# Reading a nanobody interface through its mutations

The target is an HMA domain-containing protein from the Microgenomates group.

Target sequence: MNNGQDNKPKVLRFSIKGMHCPSCAILIESDLEDAGVKVSCSYAKQLLEVETPFRSQASEGQAETEKTVKKVVEDLGYKIEAL

Starting nanobody, numbered sequentially along its chain: QVQLVESGGGSVQAGGSLRLSCAASGYLSSLSEVGWFRQAPGKEREGVAALNVKLGITYYADSVKGRFTVSLDNAKNTVYLQMNSLKPEDTALYYCAAADRGGRLSDSSNDYAYWGQGTQVTVSA

The two are predicted to dock like this:
């Protein structure tokens, strides 16, 4: 039987460079939210957090999510690195 | 507003297969994510598989990876869960759930706003 960790969402964390005002974080959140991604972007911390549906150590969806999130953010003109 | 109705549950012996269907009464294309959850007696409800509708990204719990496949048929407005190599531990009430968009992170928020009634899957040894 699964342990309880598969029941919890997993949060992926990214550092972002190039956000020079709070509205930058709002735009990132808006674009990712429109793509159906659950997000929180902190201007003060230069940090993006993205939630996936549940924790999985071997989830291919996590890798695809990271790639997609990076692409969306880079297309907006910011630098992004997974933490 | 979306209503979800599950079907396809039943009893099967270990090693068998079942395909669950989740028929939606609204546009699936307006949803951000559709997921399958299950709850066995005395246990917390847990995520099984999920699909980000717009990006096509699928997610699986480690316990079902390689055995279960989630898919979407937009023309039929239906999400499927193909369950192969079933084990007695898969016995549970299975729910389809959906979110209509992404959102902010919240430690107590459940962004799955729409839930079906559940369909029972019973796997005998």
């Amino acid at each position: 039987m699964n342990n309880g960790q598969d029941n919890k969402p997993k949060v992926l964390r990214f550092s972002i460079k190039g956000m020079h005002c709070p509205s930058c974080a709002i735009l990132i959140e808006s674009d990712l939210e429109d793509a159906g991604v659950k997000v929180s972007c902190s201007y003060a911390k230069q940090l993006l957090e993205v939630e996936t549906p549940f924790r999985s150590q071997a989830s291919e969806g996590q890798a695809e999510t990271e790639k997609t999130v990076k692409k969306v953010v880079e297309d907006l003109g910011y630098k992004i690195e997974a933490l | 507003q979306v209503q979800l109705v599950e079907s396809g549950g039943g009893s099967v012996q270990a090693g068998g297969s079942l395909r669950l269907s989740c028929a939606a009464s609204g546009y699936l294309s307006s949803l951000s994510e559709v997921g399958w959850f299950r709850q066995a007696p005395g246990k917390e409800r847990e995520g099984v598989a999920a699909l980000n509708v717009k990006l096509g990204i699928t997610y699986y719990a480690d316990s079902v990876k390689g055995r279960f496949t989630v898919s979407l048929d937009n023309a039929k407005n239906t999400v499927y869960l193909q369950m192969n190599s079933l084990k007695p531990e898969d016995t549970a009430l299975y729910y389809c759930a959906a979110a209509d968009r992404g959102g902010r992170l919240s430690d107590s928020s459940n962004d799955y706003a729409y839930w079906g009634q559940g369909t029972q899957v019973t796997v005998s040894a």

The structures here are computed, so read every effect on binding as a prediction rather than a measurement.

## CDR1, CDR3 and the target's strands

Q: The binder's Ser32 rests on target Gly36, its Glu33 on target Pro53, and its Leu105 on target Lys38, Val39, Ser40, Glu49 and Glu51. Is S32G/E33A/L105Y predicted to make it less effective at binding?

A: Yes, less effective. No reliable pose emerges, so contacts cannot tell us which mutation is responsible. The starting design remains the current lead.

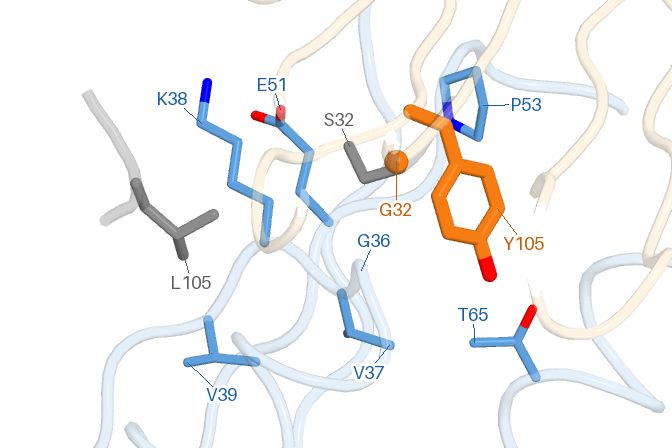
L105Y and S32G are overlaid on the earlier pose, with old side chains gray, new ones orange, and target residues such as Gly36, Lys38 and Glu51 blue. The close-ups each come from a single predicted structure, whose polar contacts are dashed; only those that persist from model to model count as bonds in the text.

Q: Stay with the binder's Glu33, in CDR1 against target Pro53. Would E33Y help or hurt the modeled interaction?

A: It helps, and becomes the current lead. Tyr33 lies against target Glu51, Thr52 and Pro53 and hydrogen-bonds to the Glu51 backbone. The ring probably covers this patch better than a carboxylate, outweighing losses that include a salt bridge from binder Arg101 to the target's own Glu33.

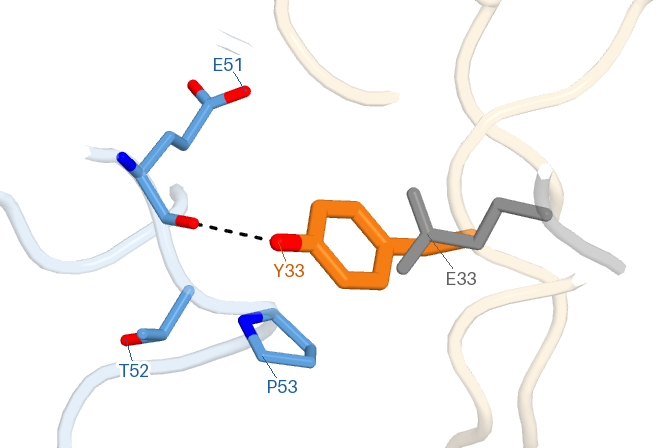
E33Y appears beside target Glu51, Thr52 and Pro53.

Q: Binder Ala50 touches target Pro53 and Phe54, Leu105 lies across the target's strands with a backbone hydrogen bond to Val39, and Ser108 has no regular partner. Would you expect A50I/L105F/S108Q to help engagement?

A: No, it should hinder it greatly. The model cannot place the binder with confidence. Crowding at position 50 or 105 is plausible, but this design cannot separate them.

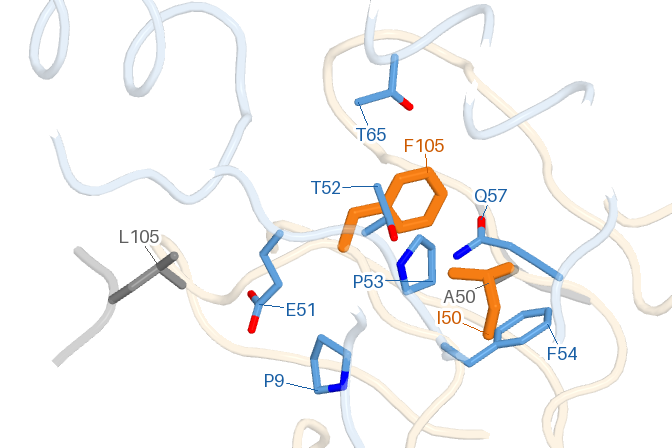
L105F and A50I are overlaid on the earlier pose near target Glu51, Pro53 and Phe54.

Q: In CDR3, Gly103 grazes target Glu33, Lys38 and Val39, Ser106 makes no lasting contact, and Asp111 brushes target Lys8 and Pro9. What would you expect G103Q/S106L/D111E to do to binding, if anything?

A: Probably strengthen it, and all three mutations enter the current lead. Gln103 makes a backbone hydrogen bond to target Lys38. Leu106 makes another to target Glu51 and packs against it and Val11, while Glu111 only skims target Asn7. These attachments may secure the loop, although binder Leu105 gives up target Val39, Ser40 and Glu49. No single mutation can take the credit.

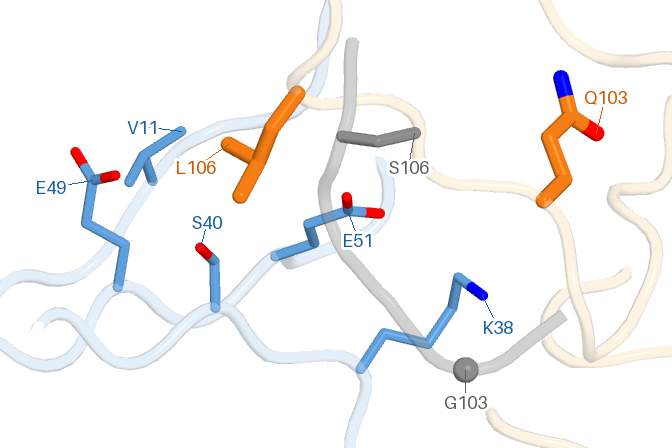
S106L and G103Q are shown near target Val11, Lys38 and Glu51, with the old binder overlaid on the new pose.

## CDR2 and its neighbors, from helix to strands

Q: In CDR2, Ala50 sets its methyl group against target Pro53 and Phe54. Does A50Y weaken or strengthen the predicted association?

A: It weakens it sharply, leaving no dependable pose. Because this mutation stands alone, we can infer that the spot probably lacks room for a ring, which also fits the earlier result with isoleucine.

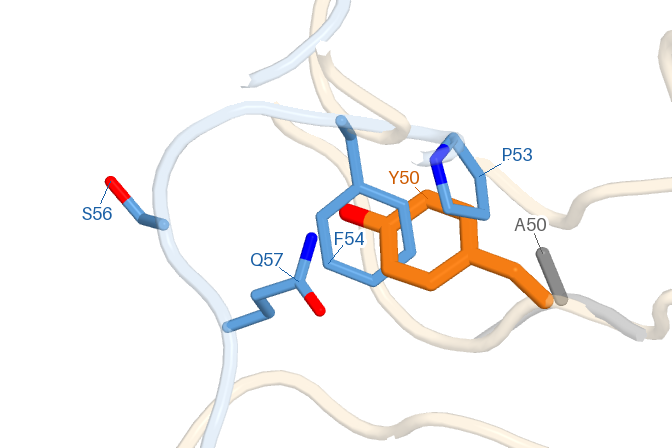
A50Y is overlaid on the earlier pose beside target Pro53, Phe54, Ser56 and Gln57.

Q: Binder Ile57 leans on the target helix at Gly61 and Glu64, Leu106 meets target Val11 and Glu51, and Asn110 touches target Pro9. Does I57T/L106K/N110D render the binder less effective in the model?

A: Yes, far less effective. Thr57 keeps the helix contacts, but Lys106 trades leucine's partners for a salt bridge with target Glu29, and Asp110 sits near the like-charged target Glu51. Binder Arg101 and Gln103 lose their backbone bonds to target Lys38. Repulsion and a rearranged loop may cost more than the salt bridge repays.

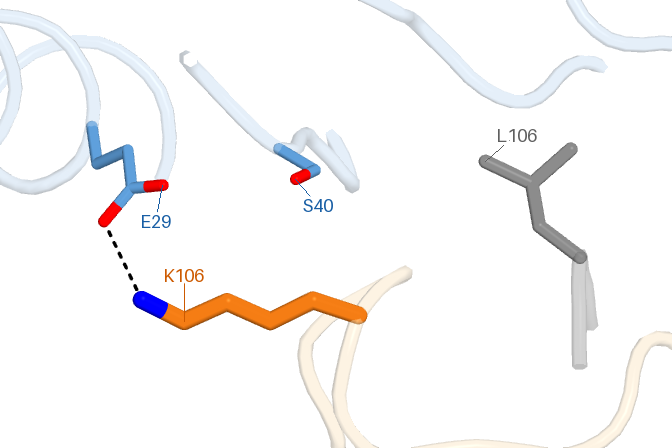
L106K is shown with target Glu29 and Ser40, with the old binder overlaid on the new pose.

Q: In CDR3, Arg101 has a backbone hydrogen bond to target Lys38, Gly102 grazes that lysine, and Arg104 rests on target Ser40. Would R101D/G102P/R104T help or hurt predicted binding?

A: It hurts badly, and the binder's placement becomes uncertain. Proline may restrict the loop, and exchanging positive charge for negative may suit the nearby target glutamates poorly.

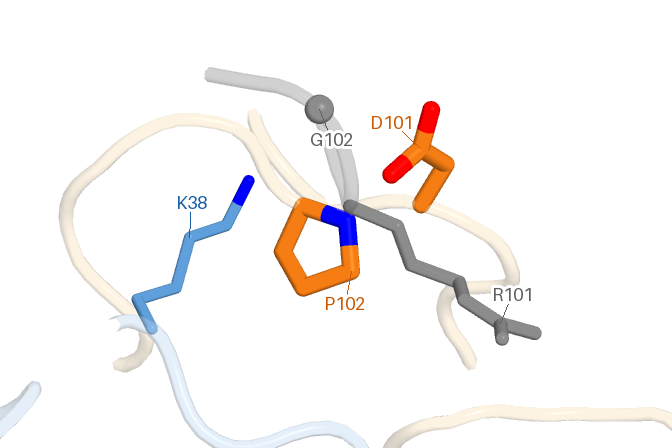
R101D and G102P appear with target Lys38.

Q: Binder Tyr59 spans target Thr52, Pro53, Phe54 and Gly61 and hydrogen-bonds to target Thr65. Binder Ala50 shares the Pro53 and Phe54 patch, while Arg104 touches target Ser40. Would you expect A50F/Y59T/R104L to help the binder engage?

A: No, it should be a severe hindrance. There is no trustworthy pose to inspect. A ring at position 50 is already suspect, and threonine is probably too short to replace tyrosine's reach.

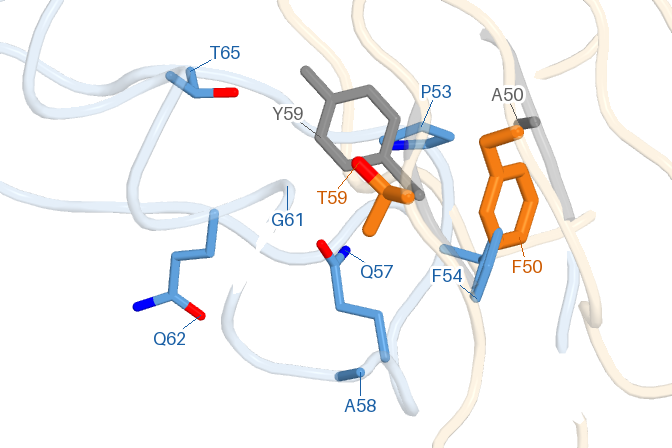
Y59T and A50F are overlaid on the earlier pose near target Pro53, Phe54, Gly61 and Thr65.

Q: Return to binder Ile57, against target Gly61 and Glu64. Does I57S weaken or strengthen the computed association?

A: It weakens it greatly. Ser57 still reaches target Glu64 but loses Gly61, and binder Asp62 loses target Ala58. Glycine leaves a helix's backbone exposed, and isoleucine probably supplies a nonpolar cover that small, polar serine cannot.

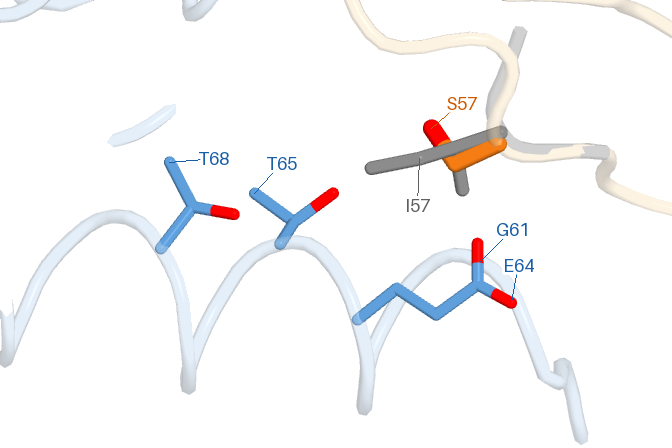
I57S faces target Gly61, Glu64, Thr65 and Thr68.

Q: Binder Tyr33 touches target Lys38, Thr52 and Pro53 and bonds to the Glu51 backbone. Binder Lys54 bonds to the target's Asp34 backbone and covers Ala35 and Gly36, while Tyr59 links the target's Pro53 patch to Thr65. Is Y33F/K54R/Y59L predicted to make binding less effective?

A: Yes, much less, and no convincing complex emerges. These swaps look mild, but they remove both tyrosine hydroxyls and one ring, which may sacrifice hydrogen bonding and packing together.

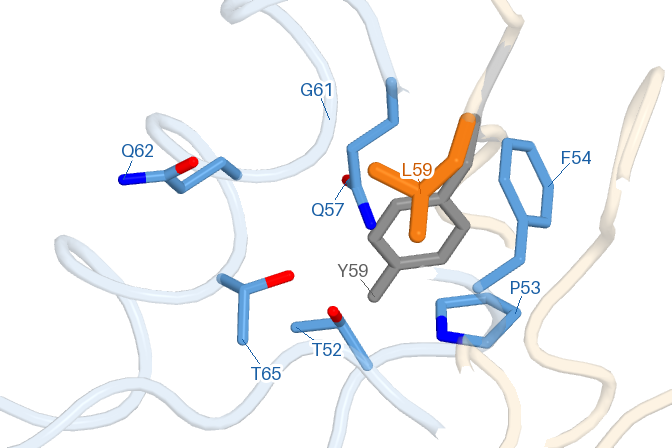
Y59L is overlaid on the earlier pose among target Thr52, Pro53, Phe54 and Thr65.

Q: Now put a ring where binder Ile57 meets target Gly61 and Glu64. Would I57Y help or hurt the modeled interaction?

A: It hurts a great deal, leaving the pose unresolved. Taken with serine and threonine, this suggests a preference for a medium-sized nonpolar side chain, with tyrosine too bulky.

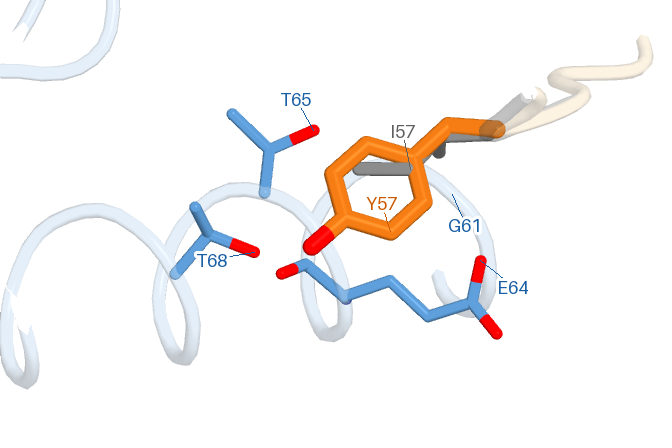
I57Y is overlaid on the earlier pose beside target Gly61, Glu64, Thr65 and Thr68.

## CDR3 and the surface around target Glu51

Q: Binder Arg104 lies on target Ser40, and Asn110 on target Pro9. Would you expect R104Y/N110E to aid engagement?

A: No, it should impair it severely. Without a credible pose, the cause stays open. As with aspartate earlier, an acid at position 110 may be repelled by target Glu51.

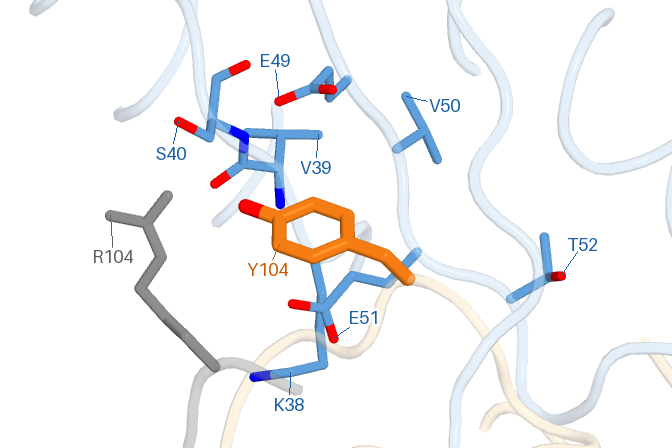
R104Y is overlaid on the earlier pose near target Lys38, Ser40, Glu49 and Glu51.

Q: Binder Tyr33 covers target Lys38, Thr52 and Pro53, Leu106 covers target Val11, and both hydrogen-bond to target Glu51. What, if anything, would you expect Y33A/L106S to do to binding strength?

A: Probably weaken it greatly. The model finds no firm arrangement. Both side chains shrink, so lost packing is a reasonable inference, though each one's share is unknown.

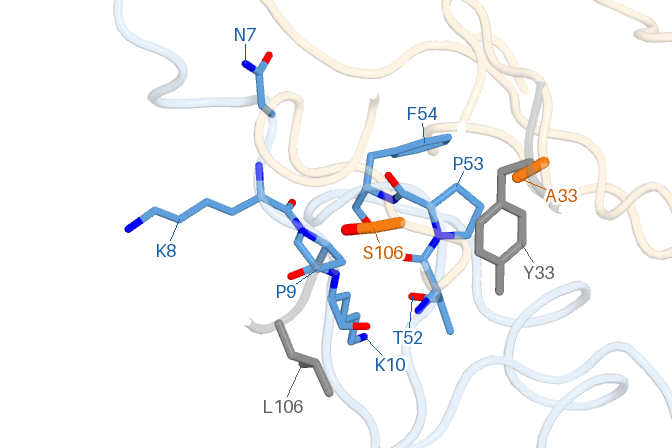
L106S and Y33A are overlaid on the earlier pose near target Pro9, Thr52 and Pro53.

Q: Binder Tyr59 bridges the target's Pro53 patch and helix. Binder Leu105 and Leu106 both hold target Glu51, and touch target Pro9 and Val11 respectively. Does Y59S/L105F/L106F weaken or strengthen the predicted association?

A: It weakens it drastically, with no reliable placement. Serine may leave a gap at position 59, while adjacent phenylalanines may crowd CDR3.

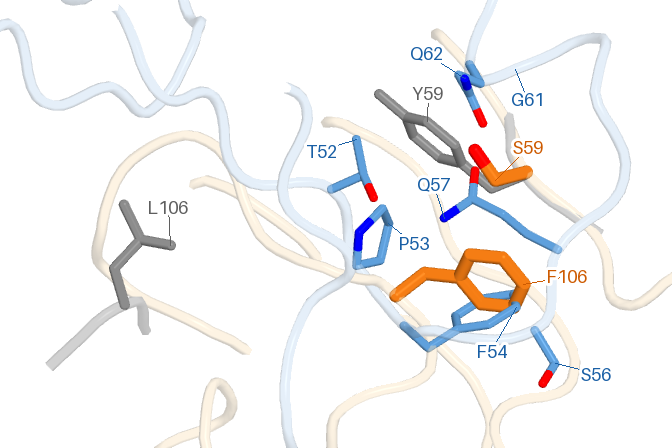
Y59S and L106F are overlaid on the earlier pose near target Pro53, Phe54 and Gly61.

Q: Binder Gln103 has a backbone hydrogen bond to target Lys38, Leu105 sits on target Pro9 and Glu51, and Tyr112 bonds to the target's Pro53 backbone. Does Q103N/L105F/Y112V make the modeled binder less effective?

A: Yes, by a wide margin. The pose shifts, Asn103 and Val112 find no stable partners, and Phe105 lands on target Phe54. Losing those hydrogen bonds may let the loop slip, or the new ring may displace it.

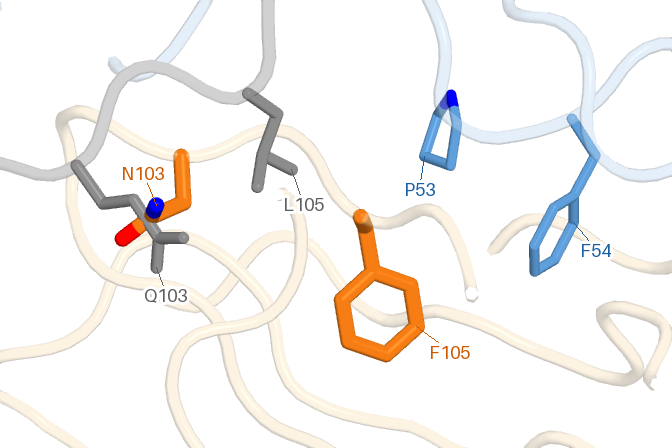
L105F and Q103N are shown with target Pro53 and Phe54, with the old binder overlaid on the new pose.

Q: Binder Arg104 contacts target Ser40, and its neighbor Leu105 contacts target Pro9 and Glu51. Would R104Y/L105Y help or hurt predicted binding?

A: It hurts heavily, and the bound arrangement is unclear. Every design with a ring at position 105 has fared worse, suggesting a poor fit, although each also carries other mutations.

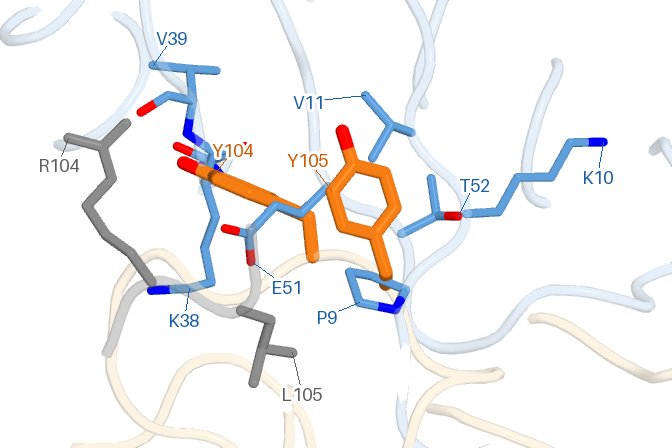
L105Y and R104Y are overlaid on the earlier pose near target Pro9, Val11, Lys38 and Glu51.

Q: Binder Arg101 makes a backbone hydrogen bond to target Lys38, and Glu111 just reaches target Asn7. Would you expect R101N/E111W to help this binder engage the target?

A: Yes, it should help, and it becomes the current lead. Trp111 spreads over target Pro9, Lys38, Glu51, Thr52 and Pro53 and hydrogen-bonds to Glu51. Asn101 only brushes target Lys38, and binder Tyr33 loses its bond to the Glu51 backbone. The broad indole, a hydrogen-bond donor replacing an acid, plausibly outweighs these losses, but neither mutation is tested alone.

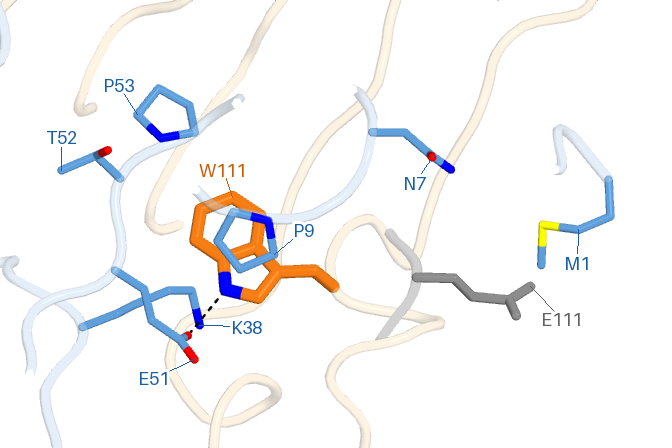
E111W appears among target Pro9, Lys38, Glu51, Thr52 and Pro53.

## The whole interface

The best design overall carries E33Y/R101N/G103Q/S106L/D111W relative to the start. It is predicted to bind far better, with moderate confidence in the modeled interface.

Final sequence: QVQLVESGGGSVQAGGSLRLSCAASGYLSSLSYVGWFRQAPGKEREGVAALNVKLGITYYADSVKGRFTVSLDNAKNTVYLQMNSLKPEDTALYYCAAADNGQRLLDSSNWYAYWGQGTQVTVSA

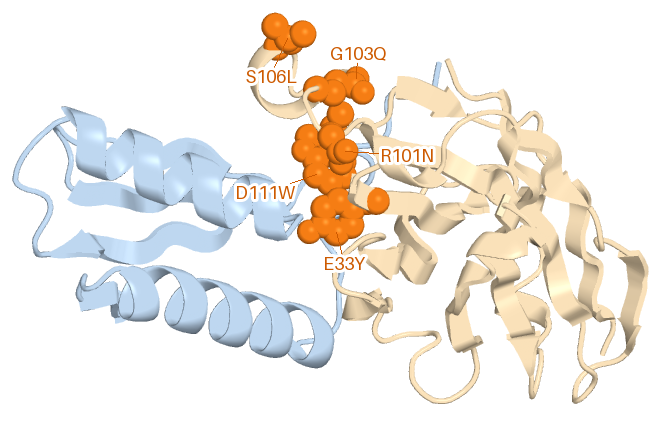
The final complex shows the target in pale blue, the binder in pale orange, and side chains that differ from the start as orange spheres.

What does this target want from a binder? The predictions favor aromatic coverage around its Pro53, supplied by binder Tyr33, Tyr59 and Trp111, with Tyr112 bonding to that proline's backbone. Of these, only Tyr33 is supported by a single mutation, and its packing persists even when its hydrogen bond does not.

In CDR2, they favor a small residue at position 50 against target Pro53 and Phe54, and a medium-sized nonpolar one at 57 against the helix. In CDR3, they lean toward leucines at 105 and 106, more tentatively, since neither is isolated by a design or figures among the final model's main contacts.

The predictions argue most directly against bulk at binder position 50 and against serine or tyrosine at 57. Combined mutations also caution against replacing Tyr59 or Arg104, putting a ring at 105, or placing an acid at 110 near the target's Glu51.